Researcher: The target is the ribonuclease E inhibitor RraB from Terriglobus: MPTPTNIQSEIIRHRESNNERLKQMVDDQVNMETTRPVFLRFSAHNYDDAVGLSRMLFAKGMRLIQPEPQQDGHHWTVEVATKHNLRELTQEDFTCDLVTLASGVHATYDCWDFLSNDVAEETQEHNKVPEAQ

The starting minibinder has 77 residues: NPPPLSTKEIAALARAKAREKFKDKEDIVEEFLARRRGGGGSVSFLNDDDSDEKWAIIQDYLDYYYKLFLTLLKENQ

Predicted structure:
């Protein structure tokens, strides 16, 4: 069993981050009930733990962005895609489940993200300014 | 007897096979991978009118890629 102090501090960290992001999403009128693609990121201390984590996440129906864990300095990163509505994603029980799952292999549940319409279109349009002159 | 492949070599082999299998949908798969690789920006193309179809293709690709990676790992033991 993982130590209670590590799990508690991780749950508190996610709760604080989720509360801040929920305020922003409410201000932006993001639909919290629509099931949408979401991305979850985890970090492990070594390759074997990252592989074990990858297997567990895949077994839960999530899809790995890269099948092999990616080294990031002294850690190994695992990223997955799955579908949830944002209400589910930010619930304490969901957060606790992911923190506990990660802690079981000495990994961390780092953060989550979702697809947003707010930014990408302008960059593509401006980058295609023709040189055909 | 050929030498055993490293996990990086197995992942590269699995990726090559998965890219060939999804060659007809390469534009969708490449757009997704490029946006994730290019600094973690928004994947806004998944939120347009045909986003469910695009997402299904991406899920099939990722599923095939990982499943093939695991199969090749097991064969290489």
């Amino acid at each position: 069993m993982p130590t209670p102090t590590n799990i508690q501090s991780e749950i508190i960290r996610h709760r604080e981050s989720n509360n801040e992001r929920l305020k922003q999403m409410v201000d932006d009128q993001v639909n919290m009930e629509t099931t949408r693609p979401v991305f979850l990121r985890f970090s492990a201390h070594n390759y074997d733990d990252a592989v074990g984590l990858s297997r567990m996440l895949f077994a839960k129906g999530m899809r790995l962005i890269q099948p092999e864990p990616q080294q990031d300095g002294h850690h190994w990163t695992v990223e997955v895609a799955t579908k949830h509505n944002l209400r589910e994603l930010t619930q304490e029980d969901f957060t606790c489940d992911l923190v506990t799952l990660a802690s079981g292999v000495h990994a961390t549940y780092d953060c989550w993200d979702f697809l947003s319409n707010d930014v990408a279109e302008e960059t593509q349009e401006h980058n295609k300014v023709p040189e055909a002159q | 007897n050929p030498p055993p492949l490293s996990t990086k070599e197995i992942a590269a082999l699995a990726r090559a096979k998965a890219r060939e299998k999804f060659k007809d949908k390469e534009d969708i798969v490449e757009e997704f991978l490029a946006r994730r690789r290019g600094g973690g920006g928004s994947v806004s193309f998944l939120n347009d009118d045909d986003s469910d179809e695009k997402w299904a293709i991406i899920q099939d690709y990722l599923d095939y890629y990982y499943k093939l990676f695991l199969t090749l790992l097991k064969e290489n033991q």

Where does it sit?

Modeller: Its fourth helix lies across target F58, R63 to I65, P67 and E68, with binder W55 against target P37, A81 and K83. From the second helix, binder F32 and R36 meet target F39, while the third reaches target L115 and N117. All structures and binding effects here are computed estimates, untested by experiment.

Researcher: Taking that as the parent sequence, does A11P/N47S/Y65G reduce affinity?

Modeller: Yes, predicted affinity decreases. Binder residue 47 loses target N117, and residue 65 nearly loses target P67. The pose shifts, bringing binder P11 against target E68 and binder R15 against target P67. Proline and glycine may also weaken their helices.

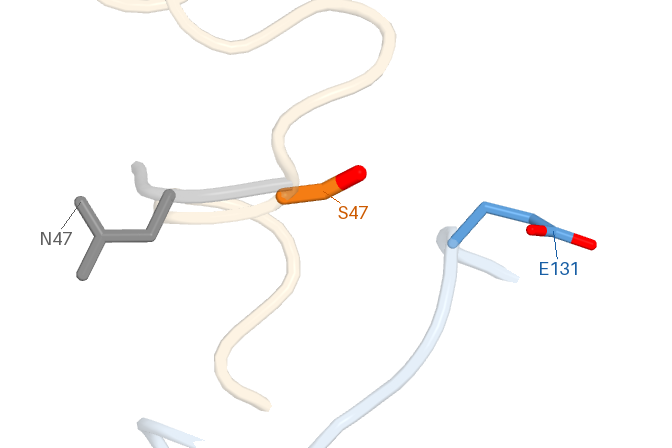
N47S near target E131, with the old binder laid onto the new pose, the old side chain gray, the new orange and the target blue. Throughout, dashed lines are the polar contacts of just the one model drawn; only those that persist from model to model count as bonds in the text.

Researcher: Is R35V/R36Q/L62D an improvement over the parent sequence?

Modeller: No, it's a large predicted step backward, with no reliable pose. Binder R36 normally pairs with target E79, and binder L62 rests against target R63 and I65. Losing that salt bridge and putting charge beside isoleucine could both hurt.

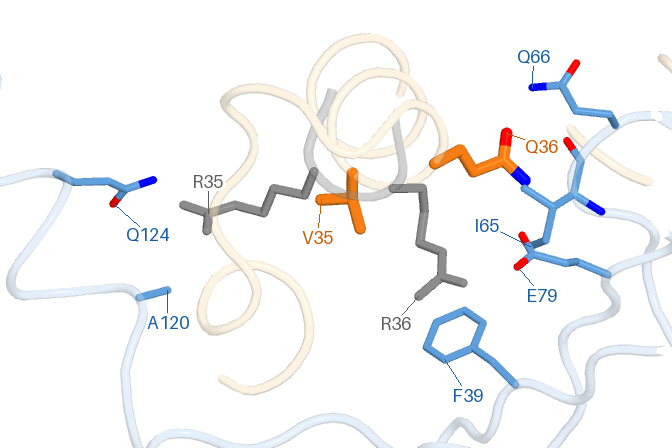
R36Q/R35V laid onto the earlier pose, near target F39, I65 and E79.

Researcher: How does binding shift, if at all, with S42V/V43I/L70I?

Modeller: It shifts sharply downward in the prediction, and placement becomes uncertain. In the parent sequence, loop residue S42 has no stable contact, while V43 and L70 only graze target L115 and R55, respectively. Those contacts don't explain the drop.

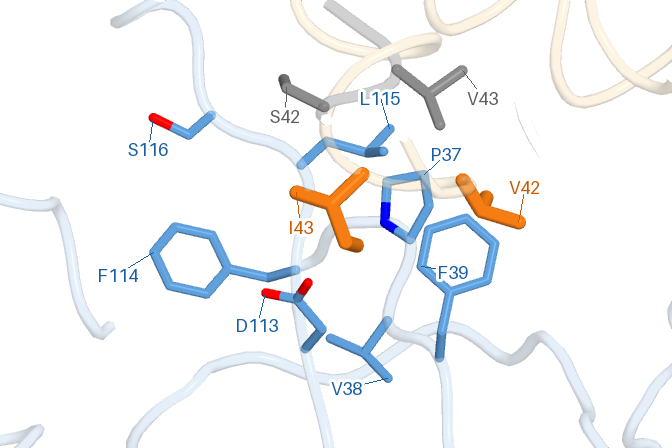
V43I/S42V laid onto the earlier pose, near target F39, L115 and S116.

Researcher: Does S44A/L70A reduce affinity?

Modeller: Yes, modelled affinity falls. Before and after, binder residue 44 has no lasting partner and residue 70 just brushes target R55. The candidate adopts a different pose, for reasons these contacts leave unclear.

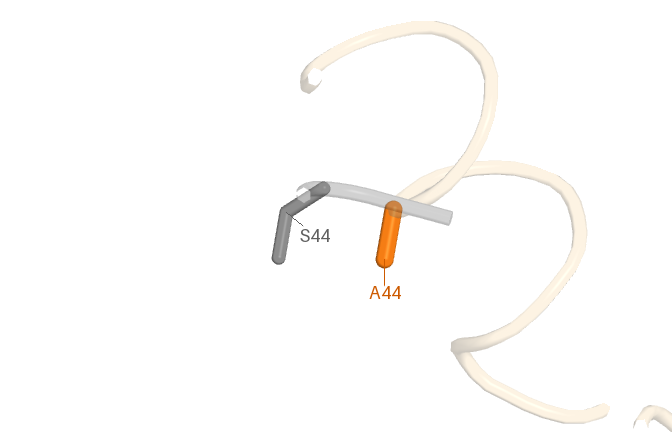
S44A, with the old binder laid onto the new pose.

Researcher: Is F32Y/R35M/F69P an improvement?

Modeller: No, predicted binding is much worse, without a dependable pose. In the parent sequence, F32 lies against target F39 and I65, and F69 against target P67 and E68. Proline removes the latter ring and probably disrupts the fourth helix, though its effect isn't isolated.

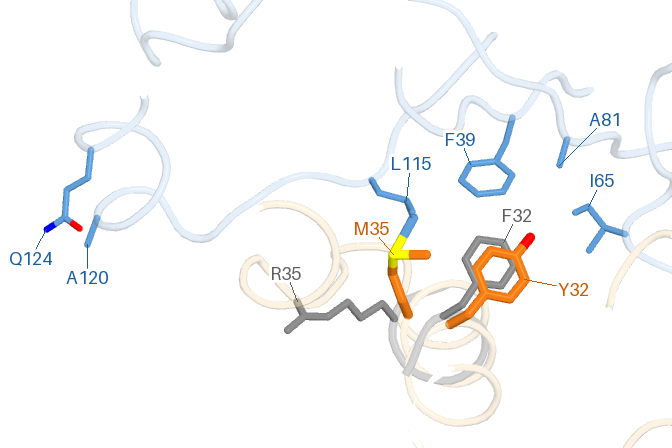
F32Y/R35M near target F39, I65 and L115.

Researcher: Can you tell me how binding shifts with L33E/V43I/N47R?

Modeller: It is predicted to drop steeply, leaving no trustworthy pose. Of these positions, only binder N47 has a firm contact, with target N117. The longer, charged arginine may fit poorly there, but any of the substitutions could contribute.

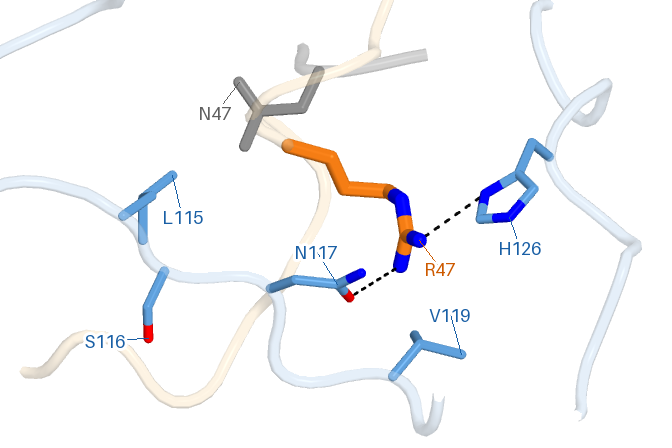
N47R near target L115, S116 and N117.

Researcher: Does F32Q/R36W/Y66I reduce affinity?

Modeller: Yes, computed affinity falls greatly, and the pose is unresolved. The candidate gives up binder F32's ring beside target F39, the salt bridge to target E79, and binder Y66's ring against target F58, L64 and P67. Several anchors probably weaken together.

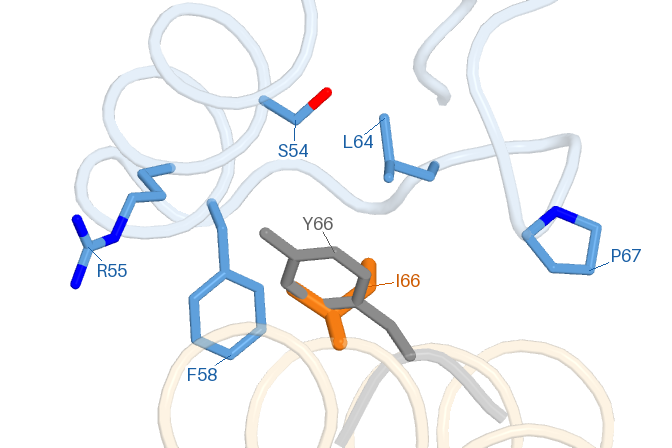
Y66I among target S54, R55, F58, L64 and P67.

Researcher: Is K8H/L46I/D63P better than the parent sequence?

Modeller: No, it's a major predicted setback, with no convincing placement. Binder L46 ordinarily touches target L115, while binder D63 meets target F58 and pairs with target R63. A proline within the fourth helix is a plausible cause, since it breaks backbone hydrogen bonding.

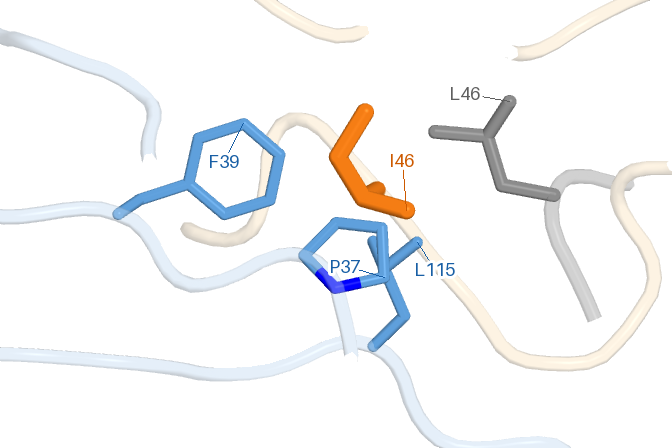
L46I laid onto the earlier pose, near target P37, F39 and L115.

Researcher: How does binding respond to L33F/L62Y/D63E?

Modeller: Expected binding shifts far downward, and no clear pose emerges. Binder L62 and D63 both sit against target R63, so enlarging them may crowd that patch, even though glutamate keeps the charge.

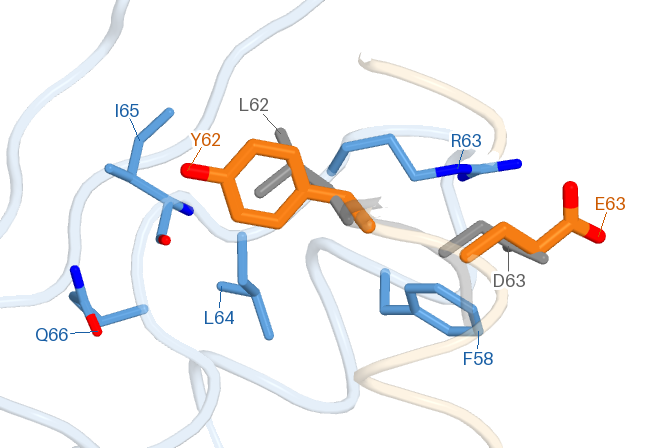
L62Y/D63E laid onto the earlier pose, near target F58, R63 and I65.

Researcher: Does S42G/V43S reduce affinity?

Modeller: No, predicted affinity increases, and this becomes the parent sequence. Binder residue 42 still has no stable partner, while residue 43 trades a faint touch on target L115 for one on N117. Contacts explain little, but added flexibility might help the loop lead into the third helix.

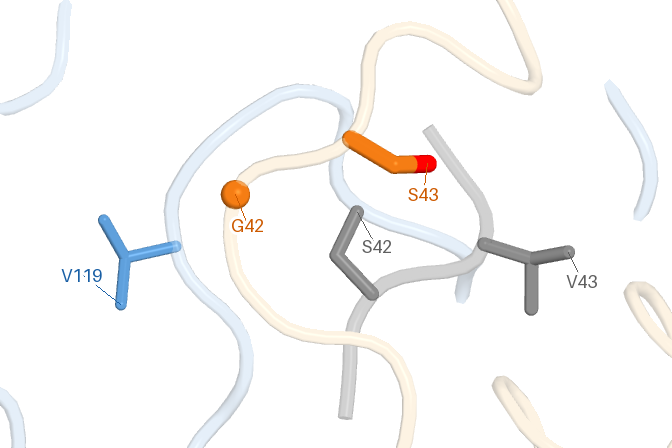
V43S/S42G near target V119, with the old binder laid onto the new pose.

Researcher: Is L46K/F69H an improvement on that?

Modeller: No, it's a predicted step backward. Binder K46 exchanges packing against target L115 for a salt bridge to D118, and binder H69 adds a hydrogen bond to target E68. As the pose shifts, binder F45 reaches target L115, but binder T7 loses its bond to target E68. The new polar pairs apparently don't repay the hydrophobic side chains they replace.

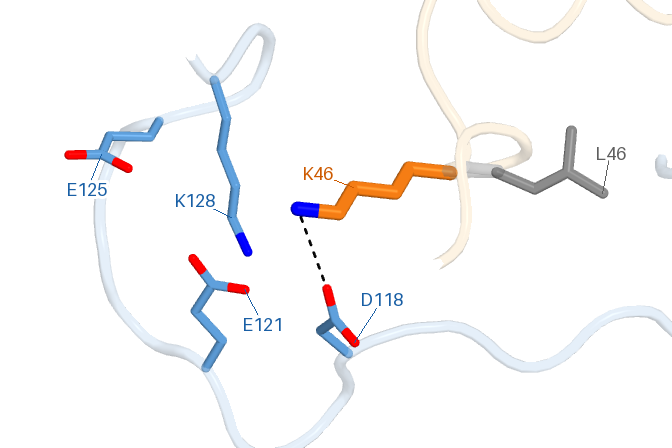
L46K near target D118 and E121, with the old binder laid onto the new pose.

Researcher: How does binding shift with G41S/L46I/Y66F?

Modeller: It shifts upward in the prediction, so all three substitutions are kept. In an adjusted pose, binder S41 hydrogen-bonds to the backbone of target N117 and touches V119. Binder I46 reaches target R36 and N117 as well as L115. Binder F66 keeps tyrosine's partners and adds target S54 and R55, suggesting this patch suits a ring without a hydroxyl. No substitution can take sole credit.

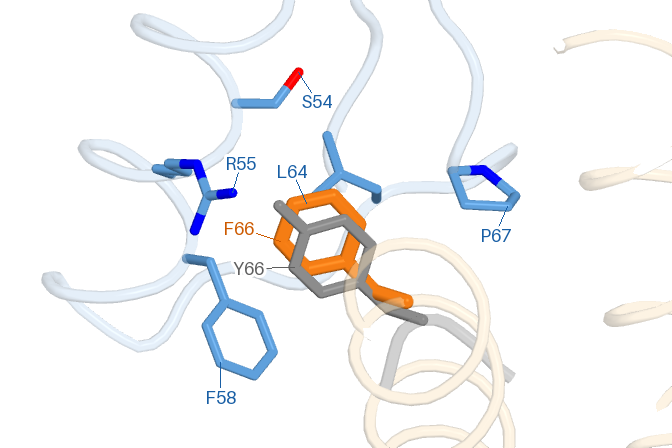
Y66F among target S54, R55, F58, L64 and P67.

Researcher: Does D63N/L70I reduce affinity?

Modeller: Yes, modelled affinity drops sharply. Binder N63 stays against target F58 and R63 but loses the salt bridge. Binder residue 70 still meets target R55, which now has binder K74 close by. Binder S41, I46 and N47 also lose interactions with target N117. Charge repulsion and a looser hold on that loop may both matter.

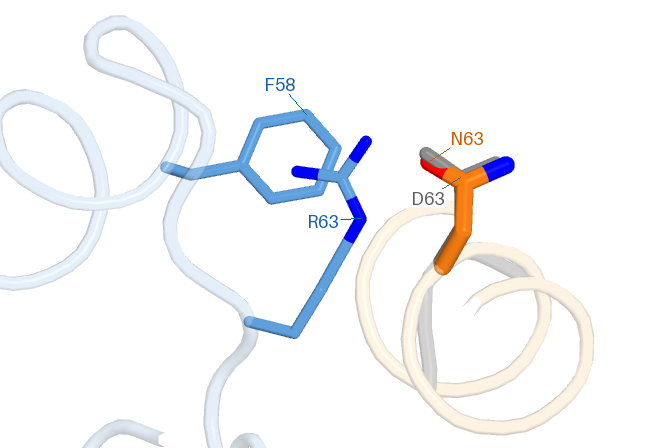
D63N beside target F58 and R63.

Researcher: Is D63A/Y65A/T71E an improvement?

Modeller: Yes, a predicted improvement, making it the parent sequence. Binder A63 fits against target F58 and R63 without the salt bridge, so that pairing seems dispensable. Binder A65 largely releases target P67, which binder R15 now contacts. Binder residue 71 still has no regular partner, and N47 loses its hydrogen bond to target N117. Alanine's preference for helices may contribute.

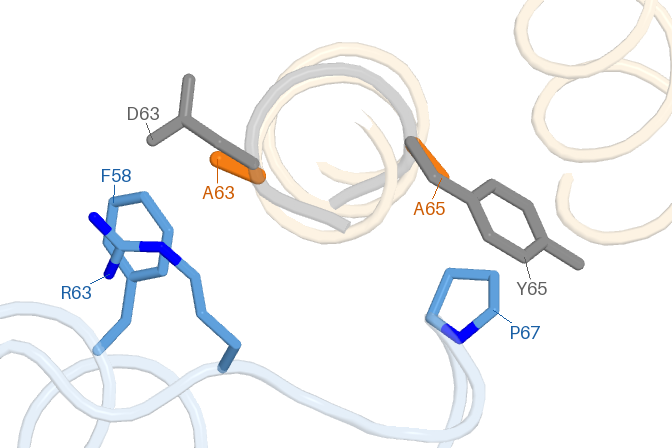
D63A/Y65A beside target F58, R63 and P67.

Researcher: Which way does binding move, if at all, with K25H/D49P/K67L?

Modeller: Far downward, by prediction. Binder loop positions 25 and 49 lack stable contacts either way, and residue 67 keeps target F58. The pose shifts: binder R15 gains a salt bridge to target E68, but binder F32 leaves target P37 and binder G42 loses its backbone hydrogen bond with target S116. Altered loop geometry could be responsible.

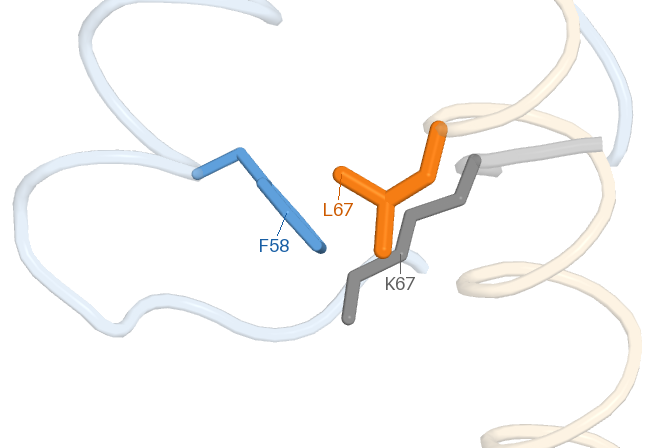
K67L beside target F58.

Researcher: Does I46D/A63D/K67Y reduce affinity?

Modeller: Yes, expected affinity is much lower, despite the restored salt bridge to target R63. Binder D46 touches target S116 instead of R36, L115 and N117, and binder Y67 loses target F58. The backbone bond to target S116 also goes. Aspartate is probably a poor neighbour for the nonpolar target L115.

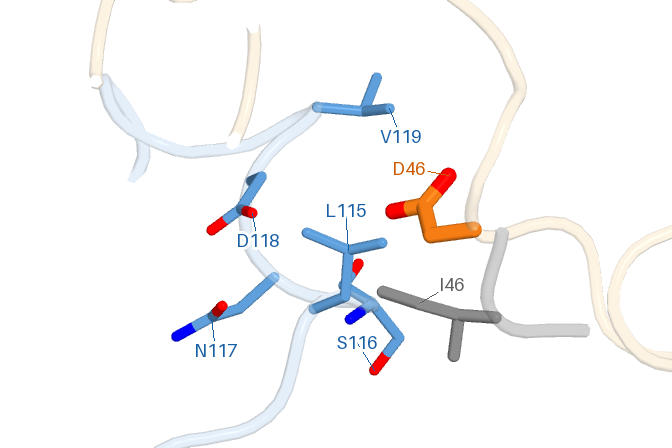
I46D near target L115 through V119, with the old binder laid onto the new pose.

Researcher: Is T7P/K67L an improvement?

Modeller: No, predicted binding is on par, so the parent sequence stays. Binder residue 7 keeps target Y47, and residue 67 keeps target F58, presumably because leucine mimics lysine's hydrocarbon stem. That points toward the loop substitutions as the trouble in K25H/D49P/K67L.

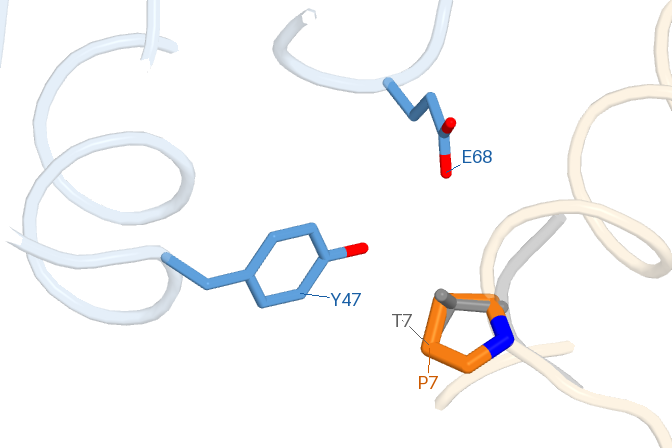
T7P near target Y47 and E68.

Researcher: How does binding shift with R15K/L68A?

Modeller: It doesn't appreciably shift in the prediction, and neither substitution is kept. Binder K15 retains target P67 and hydrogen-bonds to Q66, while binder residue 68 remains unengaged. New bonds to target N117 and E121 may offset the lost backbone bond with S116.

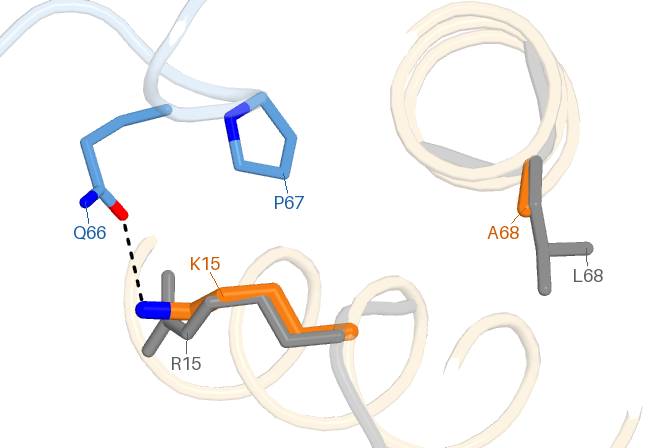
R15K/L68A near target Q66 and P67.

Researcher: Which candidate is best overall?

Modeller: The one carrying G41S/S42G/V43S/L46I/D63A/Y65A/Y66F/T71E, predicted to bind far better than the start: NPPPLSTKEIAALARAKAREKFKDKEDIVEEFLARRRGGGSGSSFINDDDSDEKWAIIQDYLAYAFKLFLELLKENQ

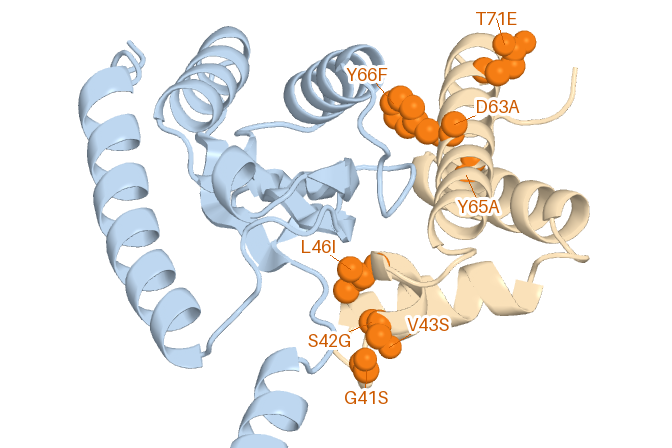
The final complex, with the target pale blue, the binder pale orange and side chains that differ from the start as orange spheres.

Researcher: What does this target want from a binder?

Modeller: The predictions favor an intact fourth helix with a largely hydrophobic face. Binder W55 covers target P37 and A81 to K83, binder L62 meets target R63 and I65, binder F66 lies among target F58, L64 and P67, and binder F69 rests on target P67 and E68. Alanine suffices at binder position 63, lysine or leucine serves at 67, and every candidate replacing L70 fares worse.

Elsewhere, they favor an aromatic binder F32 against target F39, with charge pairs from binder R36 to target E79 and binder D52 to target K83. Beside target L115 to N117, they prefer small residues at binder positions 41 to 43 and an aliphatic side chain at 46.

They disfavor proline in the binder's fourth helix, charge at its positions 46 and 62, and loss of the ring at 66, and an added salt bridge is no guarantee of a gain. Since the substitutions come in groups, each of these preferences remains an inference.